# Fitting a helical minibinder to a single-stranded DNA-binding protein

The surface this minibinder covers is built mostly from beta strands, with aromatic side chains and small residues lying among charged ones. It belongs to the single-stranded DNA-binding protein of Caulobacterales, and the 65-residue binder meets it with two helices.

Target sequence: MLNKVQLIGFTGAEPEIRTIASGQKVATLRVATSRYTKKGGERKDYTTWHQVEIWNQGTVNWLASKPLAKGAKVFVEGEIRHDRHTDKTGQERSLSKVMVATPQHELKSLDRPDANPEPDEG

Starting binder: GSERELERLLERRRMLRIMRASVREMREEARRSGDEFDRREWEEARPMYLGFRDMLRERIRAFLQ

Modelled complex:
Amino acid sequence: MLNKVQLIGFTGAEPEIRTIASGQKVATLRVATSRYTKKGGERKDYTTWHQVEIWNQGTVNWLASKPLAKGAKVFVEGEIRHDRHTDKTGQERSLSKVMVATPQHELKSLDRPDANPEPDEG
Amino acid sequence: GSERELERLLERRRMLRIMRASVREMREEARRSGDEFDRREWEEARPMYLGFRDMLRERIRAFLQ
């Protein structure tokens, strides 16, 4: 079985970090990616606004200590999940998320010239 | 330093233009369709675009000092 998503894109806001009842921290982050089509000389751009949810505690702790700036360029490797909930009208809603949860998943900043996150170089 | 920052700003400026076009099209599609899904997509994308725009304005201002 394979469930793998990879994204390279830009954040629009700083990550939100919250503590749940168990004491674990969970981070959320929105990442924008784009593609274009070119037909008949016309370019049309498409943006997808992904929700990324981070449960990997090492990654959440990294974000807490070295927060990503707004507009950071990031690489994400995770898996897709579709959450369902019922709204107050009784209608089912679906939300697609990219989950960064296991040690094999990854979130890193690409704001270095070499495209890899670096330890603090100061 | 300032060469790398300029490259990063230019890349983000291109992305900002793409984001703006996307949000405008999502708004028009939501108006045209009346579809709740299209309206929700636009409403979720718009604040992220505005946040990215505001960040870029600040970062350009700091770069120019």

Every structure and binding outcome here is computed, not measured. Each mutant is built on the current lead, the best design so far, and compared with it. Target residues are always marked as such, and all others belong to the binder.

## 1. E11T+E25D+F52Q

E11T+E25D+F52Q is predicted to bind far worse than the starting design. Originally, E11 and E25 on helix 1 form salt bridges with target K73 and K44, while F52 on helix 2 rests against target F10 and G71. The mutant has no reliable pose, but shorter side chains may miss the lysines, and glutamine is a polar substitute for a hydrophobic ring.

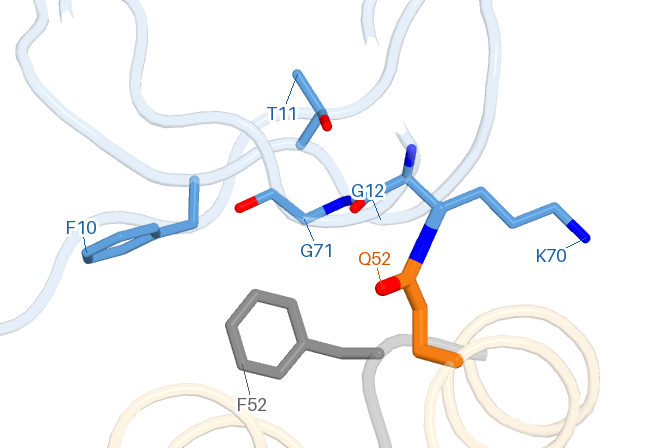
F52Q near target F10 and G71, with the old side chain in gray, the new one in orange and target residues in blue. Dashes in these pictures mark polar contacts in a single prediction; the discussion ignores those that don't recur across predictions.

## 2. E11L+R12L+E36Q

Predicted binding is also much worse for E11L+R12L+E36Q. In the current lead, R12 on helix 1 touches target F10, hydrogen-bonds to the backbone of target G71 and pairs with target D111. Leucines can supply neither those polar links nor the salt bridge of E11, which may be why no clear binding mode emerges. E36 only grazes target R93.

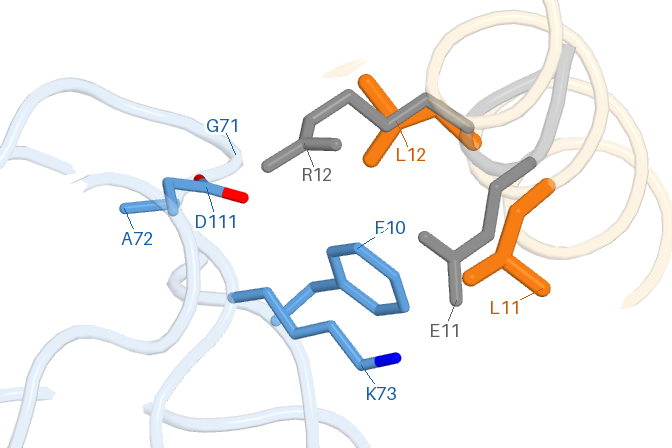
R12L and E11L beside target F10, G71, K73 and D111.

## 3. R4Y+M15L+E36M

With R4Y+M15L+E36M, the design is predicted to bind far worse. Of the three original residues, only M15 on helix 1 is well engaged, lying across target F10, A32, T33 and S34. Shorter, branched leucine may fit that patch poorly, though the mutant's placement is too uncertain to tell.

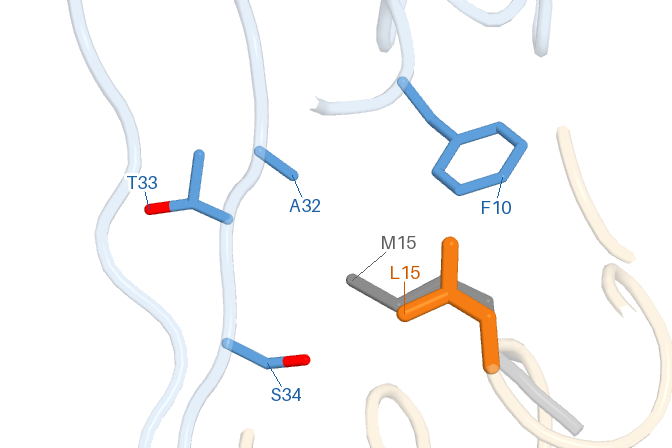
M15L with target F10, A32, T33 and S34.

## 4. M15F+I18M+A45P

M15F+I18M+A45P is expected to bind much worse, and it has no dependable pose. The edits disturb the patch under M15, the contact of I18 with target D45, and that of A45 with target W49. Proline is a plausible culprit because it lacks the backbone hydrogen that helix 2 needs, but its effect is not isolated.

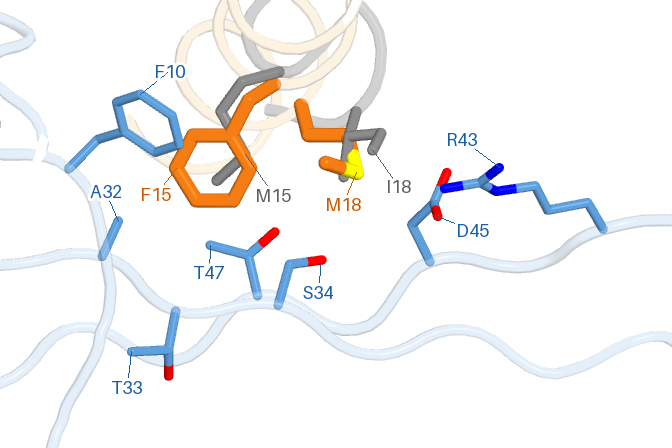
M15F and I18M alongside target F10, S34, D45 and T47.

## 5. E11K+G51D+M55F

The prediction for E11K+G51D+M55F is far worse binding. E11K puts a positive charge where the current lead pairs with target K73. On helix 2, G51 skims target G12 and K70, and M55 leans on target K70 and G71. Repulsion and crowding are both possible, with no trustworthy pose to distinguish them.

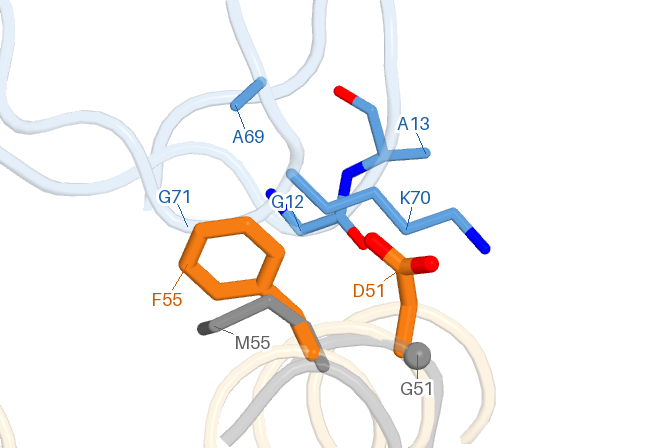
M55F and G51D overlaid on the current lead's pose, near target G12, K70 and G71.

## 6. R12Q+E25Y+A45E

R12Q+E25Y+A45E is predicted to bind much worse, so the starting design remains the current lead. The edits remove the charges that pair with target D111 and K44, and put an acid where alanine meets target W49. Any of these could explain why the binder finds no convincing position.

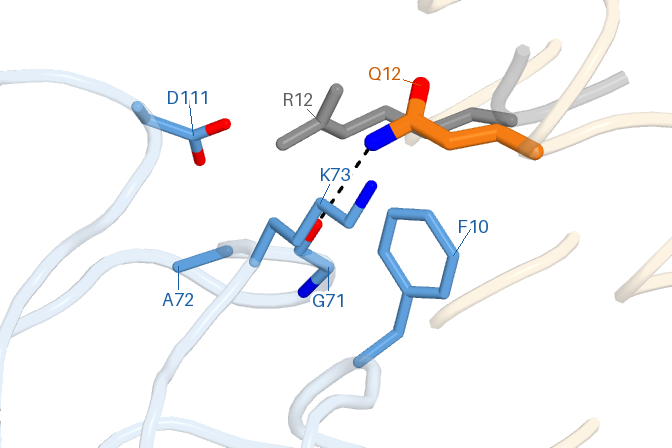
R12Q next to target F10, G71 and D111.

## 7. R8E+E44S+M48F

R8E+E44S+M48F is predicted to bind far better and becomes the current lead. On helix 2, M48 touches target R30 and W49. F48 keeps both and extends to target T11, G12, V31 and A32, suggesting that its flat ring fills a hollow that methionine leaves partly empty.

S44 replaces a salt bridge to target R30 with hydrogen bonds. On helix 1, the unedited S22 gains hydrogen bonds to target T47 and contact with target W49. E8 looks less helpful, giving up a hydrogen bond to the backbone of target D111 and bringing like charges together. All three edits carry forward, and none can claim the gain alone.

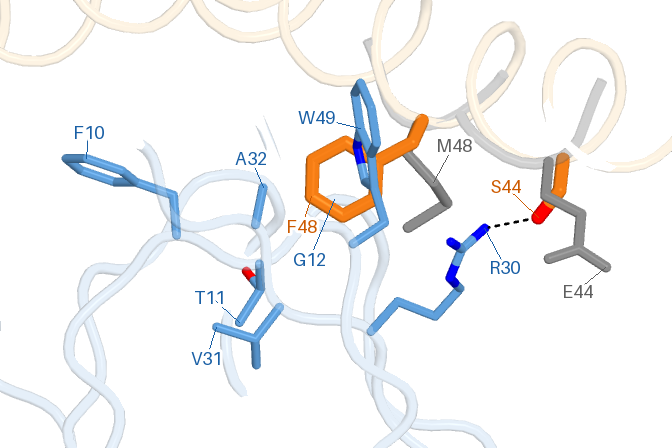
M48F and E44S among target G12, R30, A32 and W49.

## 8. R4D+E11S+F52Y

Against the new lead, R4D+E11S+F52Y is predicted to bind far worse. R4 has no lasting contact here, but E11S removes the charged partner of target K73. F52Y adds a hydroxyl that may be awkward to bury near target F10 and G71, although the pose is too doubtful to confirm this.

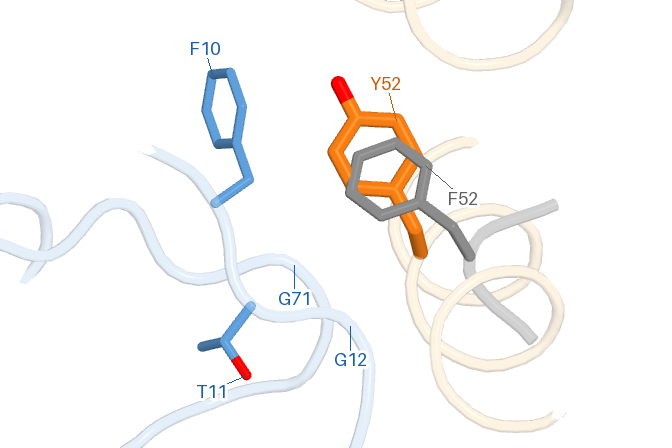
F52Y beside target F10, T11, G12 and G71.

## 9. R13I+M15F+F48E

R13I+M15F+F48E makes predicted binding much worse. Position 13 stays out of steady contact, and F15 touches the same residues as M15. E48 gains a salt bridge with target R30 but lets go of target T11, G12, V31 and A32, while S22 loses part of its hold. The charge pair apparently cannot replace the ring's broad packing.

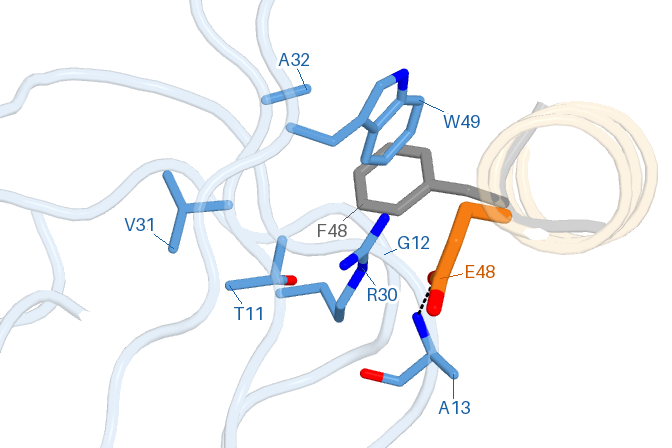
F48E with target G12, R30, A32 and W49.

## 10. M19Y+F48L+F52D

Far worse binding is predicted for M19Y+F48L+F52D, which cannot be placed reliably. Helix 2 loses both of its interface rings at 48 and 52, and an acid takes the spot beside target F10. On helix 1, tyrosine adds bulk where M19 meets target W49. Lost hydrophobic contact is a likely cost.

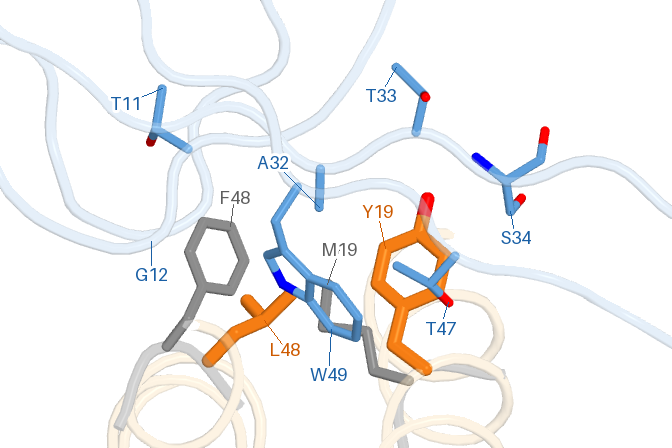
F48L and M19Y superimposed on the current lead's pose, near target G12, A32 and W49.

## 11. R12Q+R40H+F48L

R12Q+R40H+F48L is predicted to bind much worse. Q12 still touches target F10 but loses the links to target G71 and D111, and H40 drops a salt bridge with target D87. L48 picks up target A13 while leaving target T11, V31 and A32, so leucine seems to cover the hollow less fully.

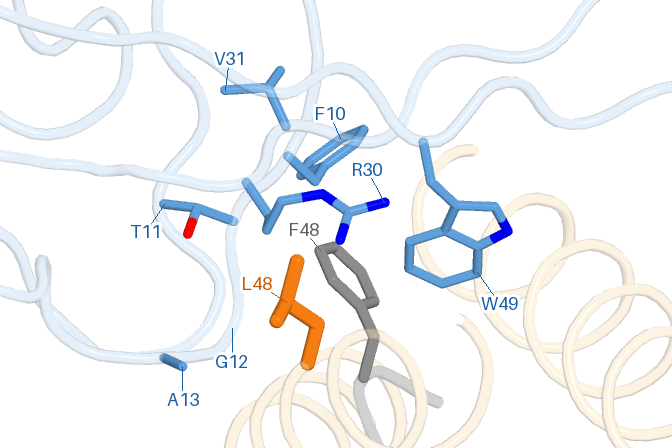
F48L among target G12, A13, R30 and W49.

## 12. R12Y+I18T+F52R

For R12Y+I18T+F52R, computed binding is far worse and the pose is unresolved. Tyrosine cannot form the salt bridge to target D111, and threonine shrinks a side chain that touches target S34 and D45. Arginine at 52 probably suits the uncharged patch at target F10 and G71 poorly.

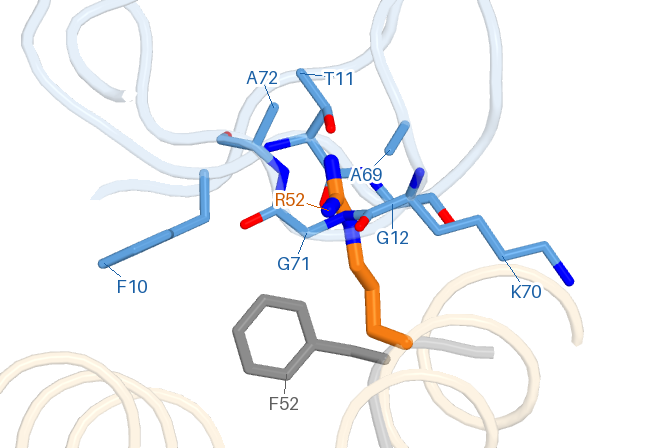
F52R laid onto the current lead's pose, with target F10, K70 and G71.

## 13. R12W+R40H+F48M

R12W+R40H+F48M is expected to bind far worse. It removes the arginines that pair with target D111 and D87, and restores the methionine that had a smaller footprint in the starting design. Without a credible pose, those losses remain only likely explanations.

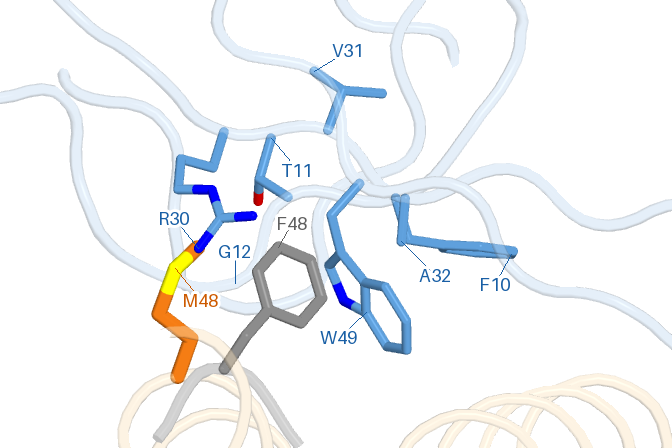
F48M overlaid on the current lead's pose, beside target G12, R30, A32 and W49.

## 14. R12M+S22T+F48Y

Predicted binding is much worse with R12M+S22T+F48Y, and no firm pose emerges. Methionine lacks the polar tip of R12, threonine adds a methyl near target T47 and W49, and tyrosine adds a hydroxyl to the ring at 48. The fit may be too close for these additions, or losing R12 may be enough.

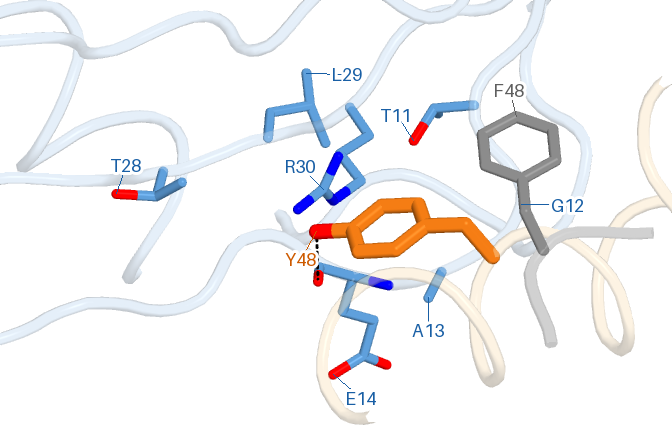
F48Y near target G12, A13, E14 and R30.

## 15. M15F+F37A+R40E

M15F+F37A+R40E is predicted to bind better, and all three edits pass into the current lead. F15 covers target F10, A32, T33 and S34 just as methionine does, and position 37 still only brushes target R93. R40E removes a like-charge encounter with target R93 but turns the salt bridge with target D87 into another such encounter. I18 also loses touch with target S34.

These contacts do not readily explain the gain. A rigid ring at 15 may fit more snugly, but M15F also appears with other partners in the losing mutants 4 and 9.

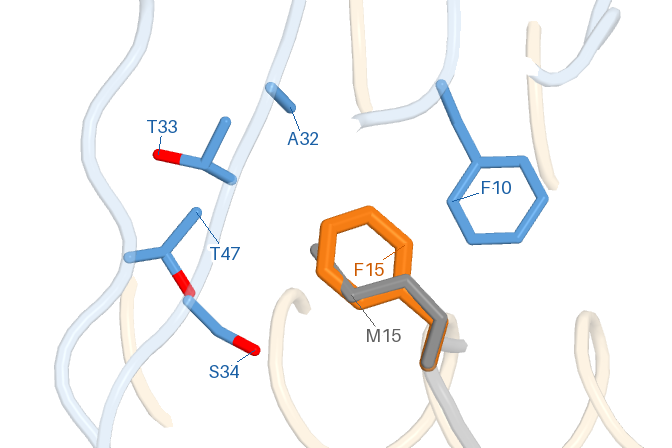
M15F against target F10, A32, T33 and S34.

## 16. M19W+E36Y+F48L

M19W+E36Y+F48L is predicted to bind far worse than the updated lead. W19 stays on target W49, and Y36 makes new contacts with target D87, K88 and T89. However, L48 gives up target T11 and A32, while S22 and V23 come off target W49. Extra contact at the edge seems not to offset a looser center.

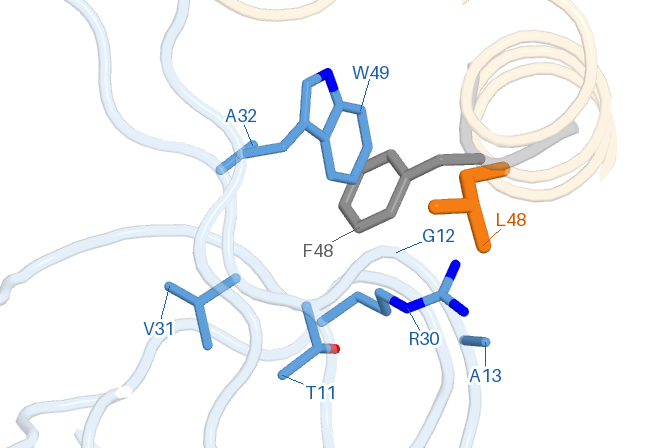
F48L with target T11, R30, A32 and W49.

## 17. E8W+M19Y+F48L

With E8W+M19Y+F48L, the design is predicted to bind worse. W8 removes the like charge near target D111, and Y19 adds a hydrogen bond to the backbone of target G12. Yet the binder shifts, leaving L48 touching only target A13 and F15 parted from target T33 and S34. Those losses probably outweigh the additions.

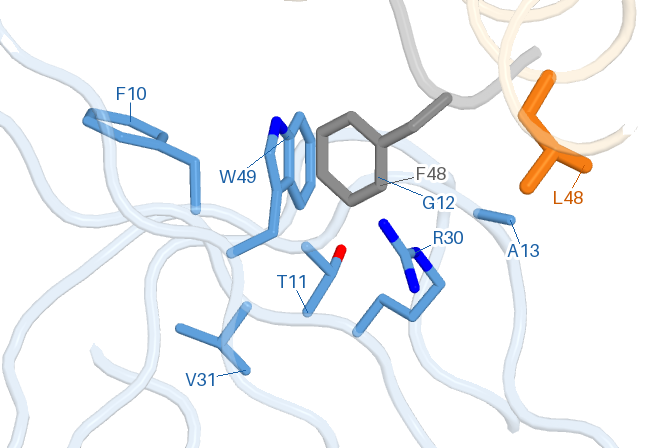
F48L near target G12, A13, R30 and W49.

## 18. R4N+I18Y+M26W

Much worse binding is predicted for R4N+I18Y+M26W. N4 loses the hydrogen bond that R4 now makes to the backbone of target D111. Y18 keeps target D45 and adds target S34, R43 and T47, while W26 stays against target W49. The contacts leave so large a drop unexplained.

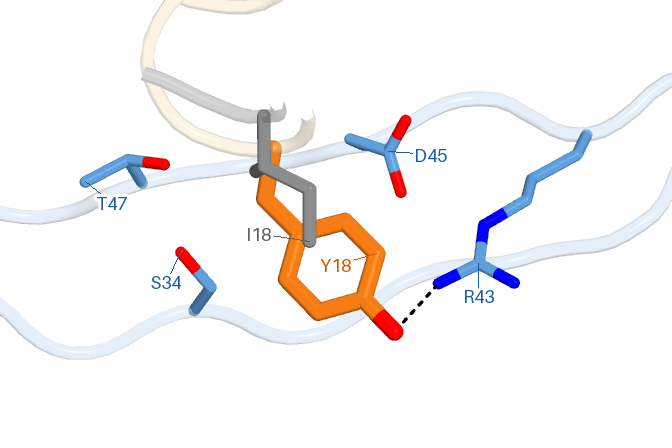
I18Y among target S34, R43, D45 and T47.

## 19. F15L+F48S+F52H

F15L+F48S+F52H is predicted to bind far worse, with no well-defined pose. The phenylalanines that cover the surface from target F10 to target W49 all become smaller or more polar, which presumably strips out much of the hydrophobic interface.

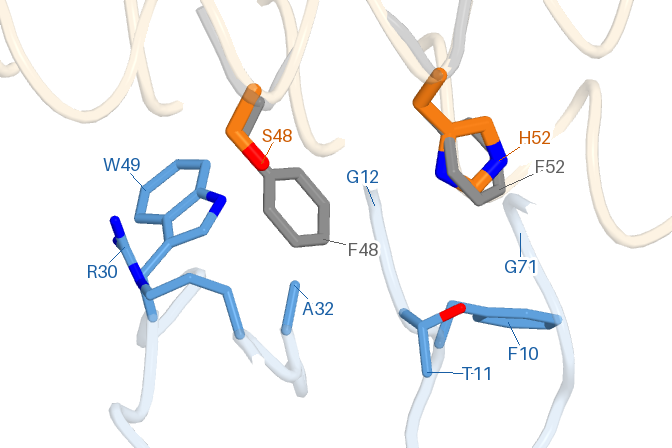
F48S and F52H placed on the current lead's pose, with target F10, R30, W49 and G71.

## The resulting design

Mutant 15 is the best overall. It carries R8E+M15F+F37A+R40E+E44S+M48F, has a confidently modelled interface and is predicted to bind far better than the start.

Final binder: GSERELEELLERRRFLRIMRASVREMREEARRSGDEADREEWESARPFYLGFRDMLRERIRAFLQ

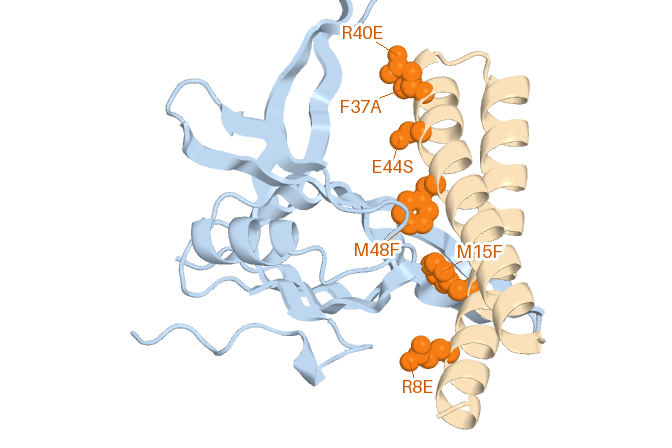
The final complex, with the target in pale blue, the binder in pale orange and side chains that differ from the start as orange spheres.

## What this target wants from a binder

The predictions favor a center of phenylalanines, although edits always come in groups and each position's preference is an inference. F48 spans target T11, G12, R30, A32 and W49, and F52 sits against target F10 and G71. Every mutant that replaces either is predicted to bind worse, even with tyrosine. Position 15 accommodates methionine or phenylalanine, with phenylalanine in the best design, whereas leucine appears only in losing mutants.

Around that center, the favored designs keep specific polar partners: R12 for target D111 and the G71 backbone, E11 for target K73, and E25 for target K44. Small serines at 22 and 44 hydrogen-bond to target T47 and R30, while the nonpolar M19, V23, M26 and A45 surround target W49.

The predictions argue against removing the charges at 11 and 12, putting polar or smaller side chains at 48 and 52, placing proline or an acid at 45, and adding large aromatics at 18, 19 or 26. Like charges at the rim, at 8 and 40, appear tolerable when the central packing stays intact.